An arginine on a helix of the heme-degrading monooxygenase HmoA, from Actinomycetes, sits at the center of the site described here. The binder is a 125-residue nanobody, numbered sequentially along its chain and not by an antibody scheme.

Target sequence: MALEIALIDVVAGQEEAFEAAYREARRQLTAAGALSIRMTRGIETPTRFVLLVEWDSVETHEAFRAGEGFPIWRGLIGPHFANAPHVEHFNDVEG

Starting nanobody: QVQLVESGGGVVQTGDSLMLSCTVSGHISSNSLVGWFRQTPRKQREFVAAIAVGVDLTIYGNSVKGRFTVSRDNAKNMVYLRMNSLKPEDTAVYFCAVLGPDGWAIGPAGSWDYWGQGTQVTVSS

Predicted complex (target, then binder):
Amino acid sequence: MALEIALIDVVAGQEEAFEAAYREARRQLTAAGALSIRMTRGIETPTRFVLLVEWDSVETHEAFRAGEGFPIWRGLIGPHFANAPHVEHFNDVEG
Amino acid sequence: QVQLVESGGGVVQTGDSLMLSCTVSGHISSNSLVGWFRQTPRKQREFVAAIAVGVDLTIYGNSVKGRFTVSRDNAKNMVYLRMNSLKPEDTAVYFCAVLGPDGWAIGPAGSWDYWGQGTQVTVSS
């Protein structure tokens, strides 16, 4: 199981439009096999968001990027980004 | 190697319509977008519109939403920008560009890998 973290900066003034776009776009992640999806908005910096997605593997996430869902995901949320999101994957630390 | 050639620019009057064309030579991924930008001599390049190659998706900048329409003909490797209700503020050099299949950002923050040379549009008052 792999946790995807995306740190997202949204263009100031577009935060609510981004949230609405995410609500529509998230089905593309579910359809691609995302095990859980959580979108969070910064308290100190409300233009900053963190997306958390659990995948069964990094390969499953990479298959999403090669599929038909990715252009739809990107087309909905991508216009709202102030810069390129930082995306990384993490394993659980047991205990 | 991808090459982009814009055509259809010219001088028109306020309120007129004009259609620009972008010929895309070479292979681009079905996950790519073809976009239009515009630039005046004193300002940074402004995102105008984009269209996806492989899915039914169009994106418009706020200043042109409702007035401009982007479309494609994949069989001819052509992307079009139809500009209606033109204003003097639309005067600019218009460029087409390709956004590669990777990355999430669109618009100015996107990784636009290939650019055309541009076509001039001048809207007289």

All structures and outcomes here are computational predictions about the interface, and none is a measurement.

That arginine is the target's Arg74. At the start, it hydrogen-bonds with the backbone of the binder's Asn31 in CDR1 and of Gly100 and Gly103 in CDR3, while the binder's Leu99 and Ile106 pack against it. The binder's Trp104 lies among the target's Ala6, Leu51, Phe70, Trp73, Phe81, Pro85 and Val87. Each candidate is compared with its parent, the best design so far.

The predicted binding call for L99D with G100E is a large loss. In the parent, these CDR3 residues meet the target's Arg74 through leucine packing and a glycine backbone hydrogen bond. Acidic side chains might seem natural partners for arginine, but the candidate has no reliable pose, and the two edits cannot be judged separately.

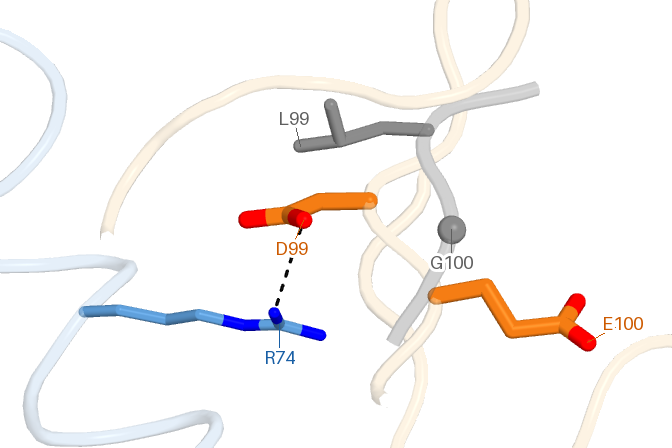
L99D and G100E beside the target's Arg74, with old side chains in gray, new ones in orange and target residues in blue. The close-ups each come from a single predicted structure, whose polar contacts are dashed; the text counts only contacts that most of the models share.

If W104T is introduced into CDR3, binding is predicted to weaken. Of the tryptophan's partners on the target, threonine keeps only Phe81 and Pro85. The binder's Leu33 gains packing on Arg74, but a small polar side chain probably leaves too much of the hydrophobic pocket empty.

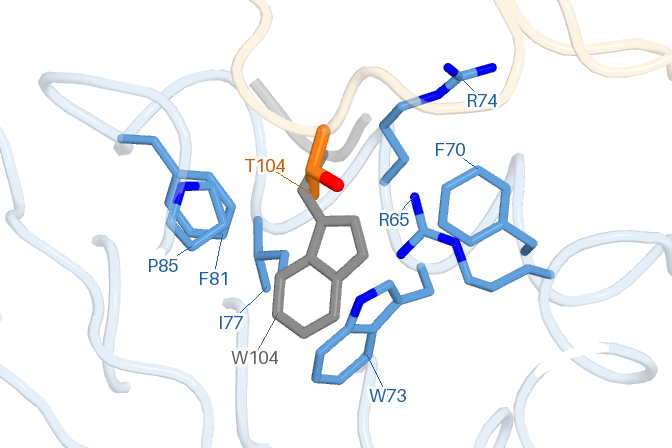
W104T with target residues including Phe70, Trp73, Phe81 and Pro85.

N31Q with L57V may render the binder less potent than the parent, by prediction. Gln31 keeps the asparagine's contacts with the target's Pro71 and Arg74, and adds packing on Ala66 and hydrogen bonds to the backbone of Arg65 and Gly67. In CDR2, Leu57 only grazes the target's Pro71 and Gly75, whereas Val57 rests on Ile72. The binder's Trp104 trades Leu51 for Arg65, while its Leu33 and Ala105 pick up Arg74 and Asn83, respectively. These mostly added contacts do not explain the loss.

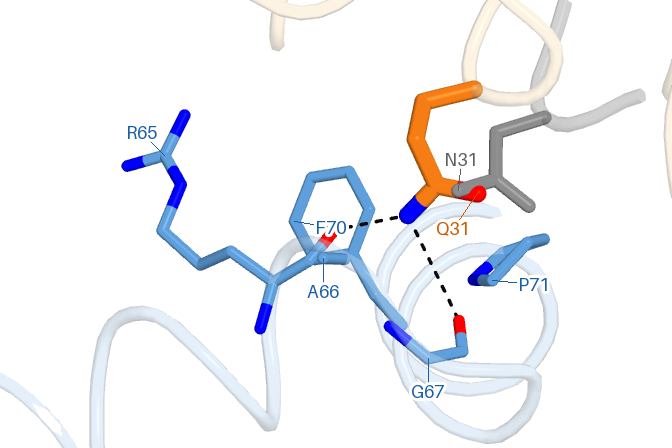
N31Q with the target's Arg65, Ala66, Gly67, Phe70 and Pro71.

If the binder undergoes L33D and I106Q, its complex is expected to form far less readily. The parent's Leu33, in CDR1, brushes the target's Arg74. Its Ile106 packs on Arg74, Gly78 and Pro79 and makes a backbone-to-backbone hydrogen bond with Gly78. No dependable pose remains, perhaps because both edits put polar groups beside the arginine's nonpolar stem.

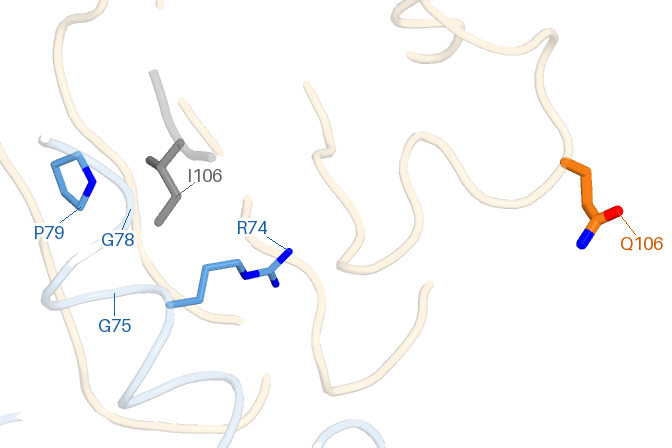
I106Q laid onto the parent's pose, with the target's Arg74, Gly75, Gly78 and Pro79.

For G100I, the computed binding call is a large loss. The binder's Gly100 meets the target's Arg74 through its backbone, so isoleucine has no obvious contact to improve, and the candidate cannot be placed with confidence. A branched side chain may crowd CDR3 or restrict a bend that glycine allows.

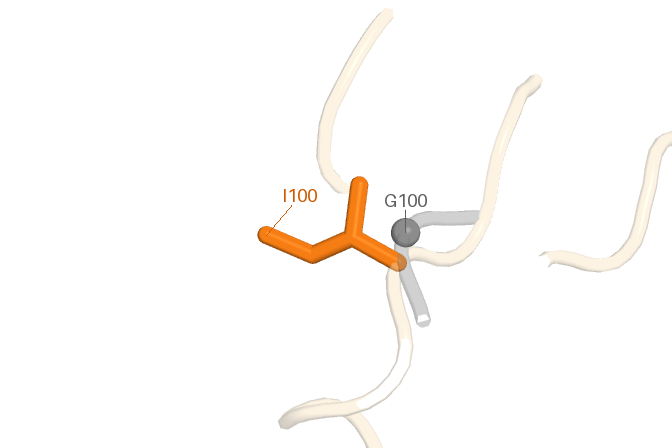
G100I, with no target residue close enough to be drawn.

With W104Y introduced, binding is expected to weaken. Tyrosine keeps the target's Phe70, Phe81, Pro85 and Val87, and both packs on and hydrogen-bonds to Arg65, while the binder's Leu33 gains Arg74. It gives up Ala6, Leu51 and Trp73, however. As with threonine, the smaller side chain seems to fill the pocket less well than tryptophan.

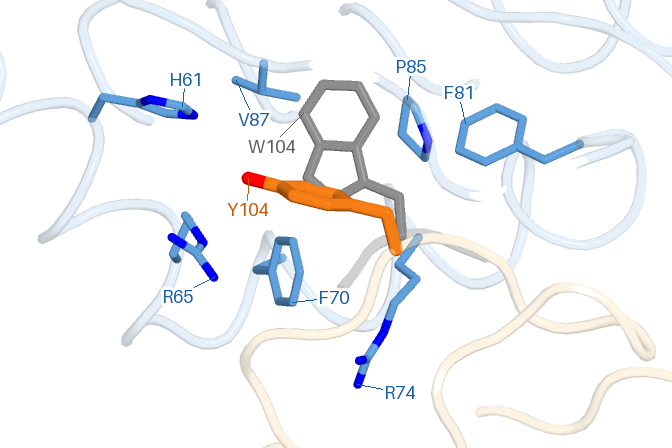
W104Y with target residues including Arg65, Phe70, Phe81, Pro85 and Val87.

P101I may leave the binder far less potent in predicted binding. The parent's Pro101 has only glancing contact with the target's Phe70 and Arg74, yet the candidate has no trustworthy pose. Proline's ring restricts the backbone, so it may help to shape CDR3 between the glycines that bond to Arg74.

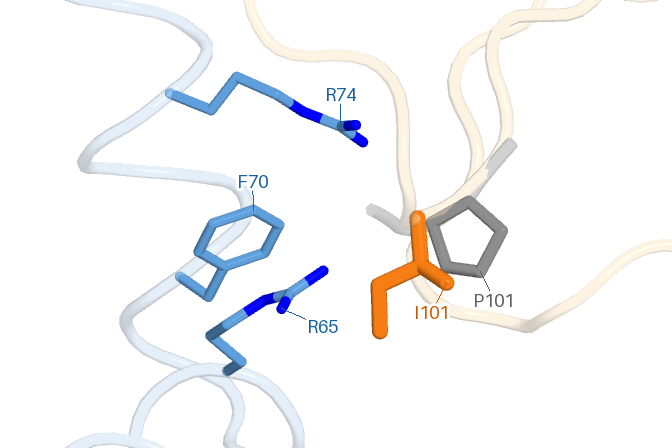
P101I with the target's Arg65, Phe70 and Arg74.

If the binder undergoes G100V, the complex is predicted to form less readily. Val100 keeps the backbone hydrogen bond to the target's Arg74, but the binder's Trp104 loses Ala6, Leu51 and Trp73 and gains Arg65. This suggests that a side chain at position 100 disturbs the loop, valine less severely than the larger isoleucine.

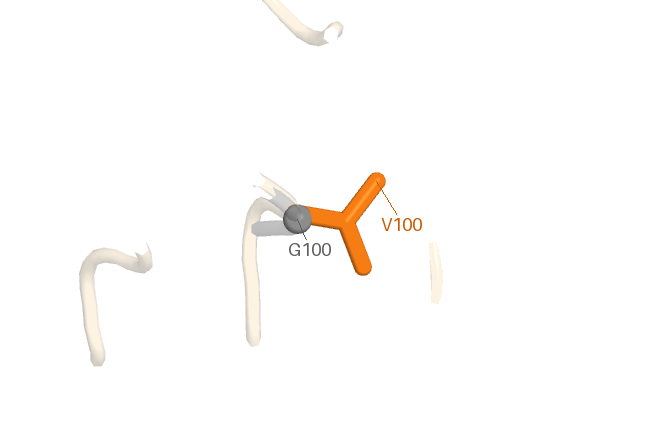
G100V, which has no target residue near enough to show.

The modelled binding call for L99F is a large loss. The binder's Leu99 packs on the target's Arg74, and with phenylalanine no convincing pose is found. Aromatic rings often stack well on arginine, but this space may need the size and shape of leucine.

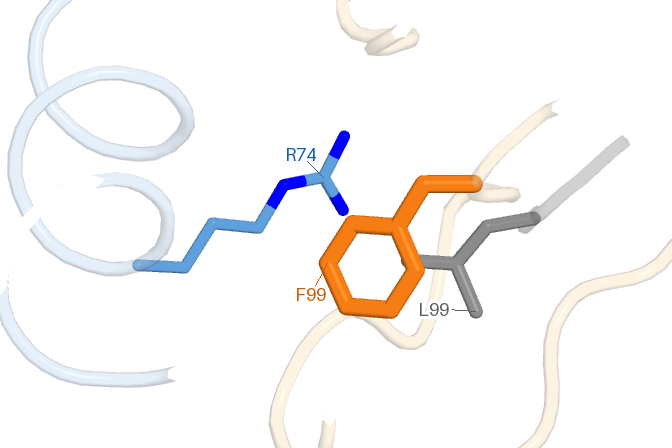
L99F next to the target's Arg74.

If N31W and P101E are introduced together, predicted binding weakens sharply. The parent's Asn31 touches the target's Pro71 and bonds to Arg74, and its Pro101 lies lightly against Phe70 and Arg74. The candidate has no reliable pose. Losing the proline could be enough, as with P101I, so the effect of Trp31 is unknown.

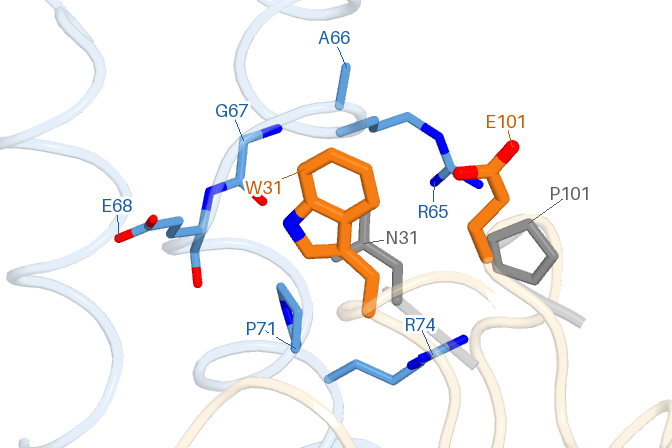
N31W and P101E with target residues including Arg65, Ala66, Pro71 and Arg74.

L57E is predicted to render the binder much less potent than the parent. The binder's Leu57 skims the target's Pro71 and Gly75, and the glutamate version cannot be placed confidently. This face of the helix also carries Ile72 and Leu76, so it probably offers a carboxylate nothing in return for lost water.

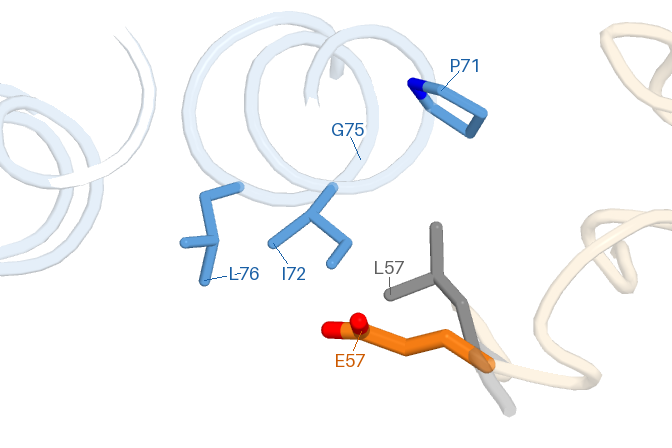
L57E laid onto the parent's pose, with the target's Pro71, Ile72, Gly75 and Leu76.

With I59F, the complex is expected to form much less readily. Ile59, in CDR2, makes slight contact with the target's Gly75 and Pro79, and phenylalanine leaves no credible pose. Glycine lets a partner come close to the helix, and a rigid ring may be too bulky for that approach.

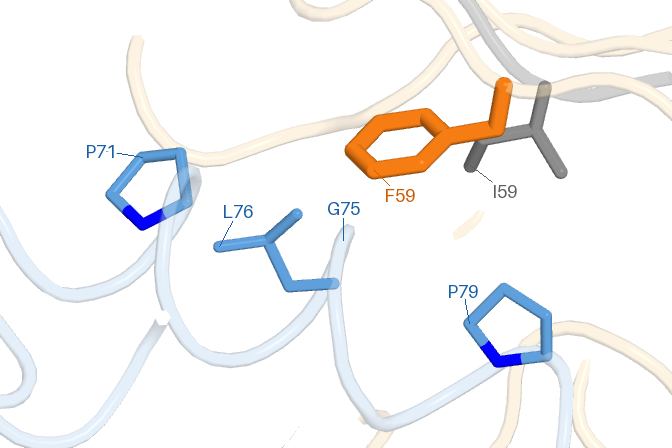
I59F with the target's Pro71, Gly75, Leu76 and Pro79.

The predicted binding call for P108K is a gain. Pro108, in CDR3, has no consistent target contact, and lysine only brushes the target's Ala82. Elsewhere, the binder's Asn31 gains packing on Phe70, and the backbone of its Pro101 bonds to Arg74. Trp104 also gains Arg74, while leaving Ala6, Leu51 and Val87. The benefit therefore looks indirect, perhaps from the loop resettling once the proline is gone. This candidate becomes the parent.

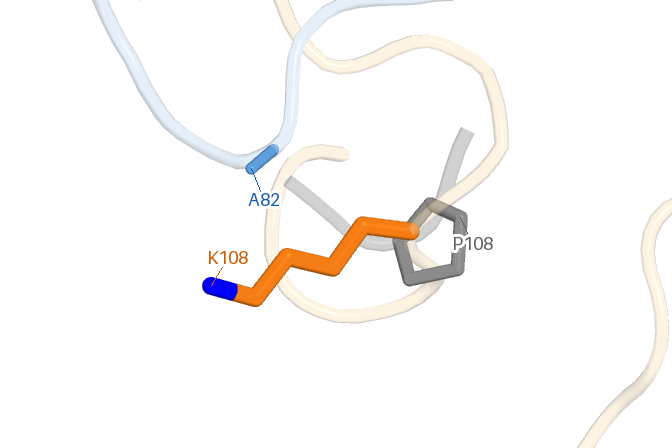
P108K near the target's Ala82.

If G100D and G103T are introduced, binding is expected to weaken greatly. Both glycines hydrogen-bond to the target's Arg74 through their backbones, and without them no dependable pose emerges. The result fits the earlier losses at position 100, so it does not show whether position 103 alone tolerates a side chain.

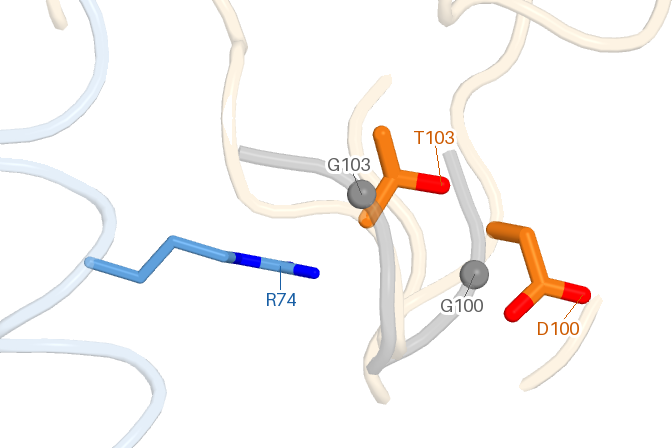
G103T and G100D around the target's Arg74.

I59Y may make the binder far less potent, according to the prediction. In this parent, Ile59 packs on the target's Gly75, while the tyrosine candidate has no trustworthy pose. Phenylalanine fares similarly, which points to the ring's bulk more than to the hydroxyl.

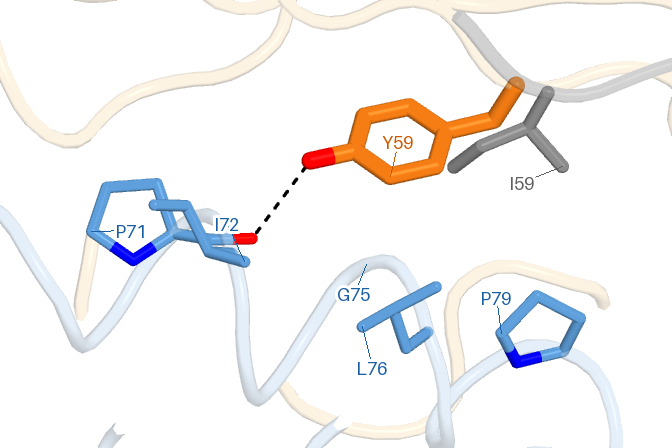
I59Y with the target's Pro71, Ile72, Gly75, Leu76 and Pro79.

If the binder undergoes S32D and L57M, the complex is predicted to form more readily. In CDR1, Asp32 only grazes the target's Arg74, as serine does. Met57 keeps the leucine's packing on Gly75 and extends it to Ile72 and Leu76. The binder's Asn31 gains a hydrogen bond to the Ala66 backbone, and Pro101 loses its bond to Arg74. A flexible nonpolar chain plausibly suits this hydrophobic face, and an acid near arginine could also help, but neither edit is tested alone. Both are carried forward.

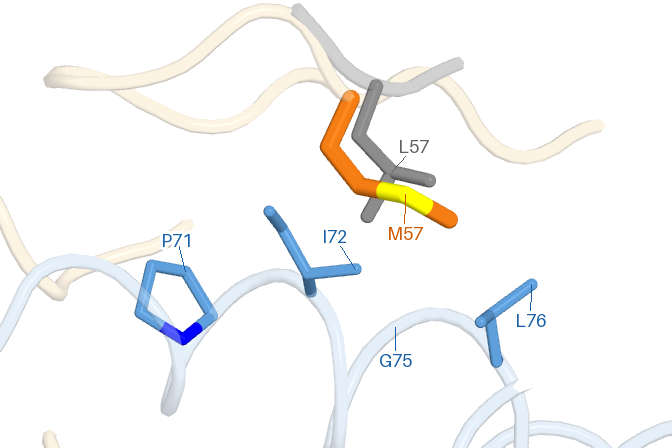
L57M with the target's Pro71, Ile72, Gly75 and Leu76.

For N31L, the modelled binding call is a gain. The parent's Asn31 hydrogen-bonds to the backbone of the target's Arg65 and Ala66. Leucine exchanges those bonds for packing on Ala66 and Pro71, and keeps its own backbone bond to Arg74. A medium-sized nonpolar side chain seems to suit this patch better than an amide. The edit joins the parent.

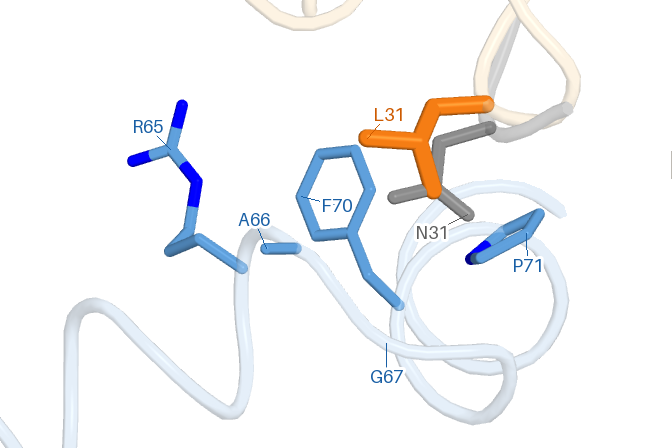
N31L with the target's Arg65, Ala66, Gly67, Phe70 and Pro71.

If S30N and I59Y are introduced, predicted binding falls steeply. The parent's Ser30, in CDR1, makes light contact with the target's Pro71, and its Ile59 rests on Gly75. The candidate has no reliable pose. I59Y alone has that effect in an earlier parent, so little can be inferred about S30N.

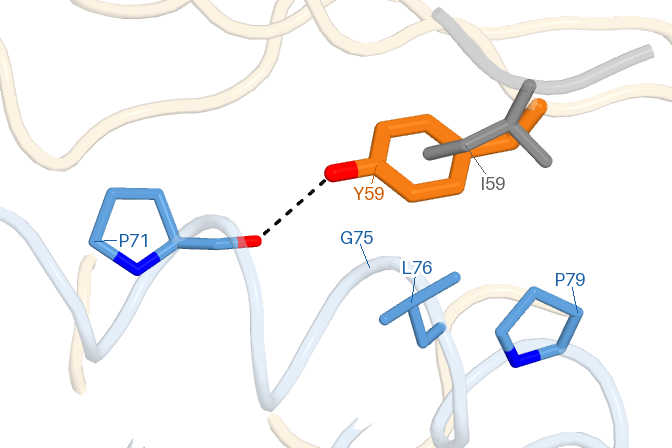
I59Y with the target's Pro71, Gly75, Leu76 and Pro79.

The best design overall carries N31L, S32D, L57M and P108K. It has a confidently modelled interface and is predicted to bind far better than the starting nanobody.

Final nanobody: QVQLVESGGGVVQTGDSLMLSCTVSGHISSLDLVGWFRQTPRKQREFVAAIAVGVDMTIYGNSVKGRFTVSRDNAKNMVYLRMNSLKPEDTAVYFCAVLGPDGWAIGKAGSWDYWGQGTQVTVSS

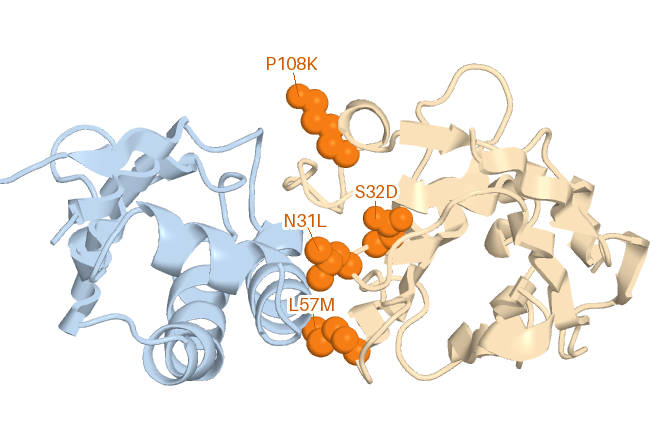
The final complex, with the target in pale blue, the binder in pale orange and the side chains that differ from the start as orange spheres.

The predictions favor a binder that surrounds the target's Arg74 with backbone hydrogen bonds from positions 31, 100 and 103, and with aliphatic packing from Leu33, Leu99 and Ile106. They favor glycine at 100 and proline at 101, apparently for loop shape. Position 104 does best with tryptophan, which in the final design meets the target's Phe70, Trp73, Arg74, Ile77, Phe81 and Pro85. Nearby, the binder's Asp102 forms a salt bridge with the target's Arg65, although no candidate tests its value.

Along the helix, the preference is for nonpolar side chains of moderate size: leucine at 31 against the target's Ala66 and Pro71, methionine at 57 against Gly75 and Leu76 (tested only with Asp32), and isoleucine at 59 against Gly75. At 108, lysine is favored over proline. The changes to avoid are phenylalanine at 99, aromatic rings at 59, glutamate at 57, smaller residues at 104, and replacement of Gly100 or Pro101. The predictions also disfavor the tested combinations that put acids at 33, 99, 100 or 101, so a nearby arginine is not reason enough to add negative charge.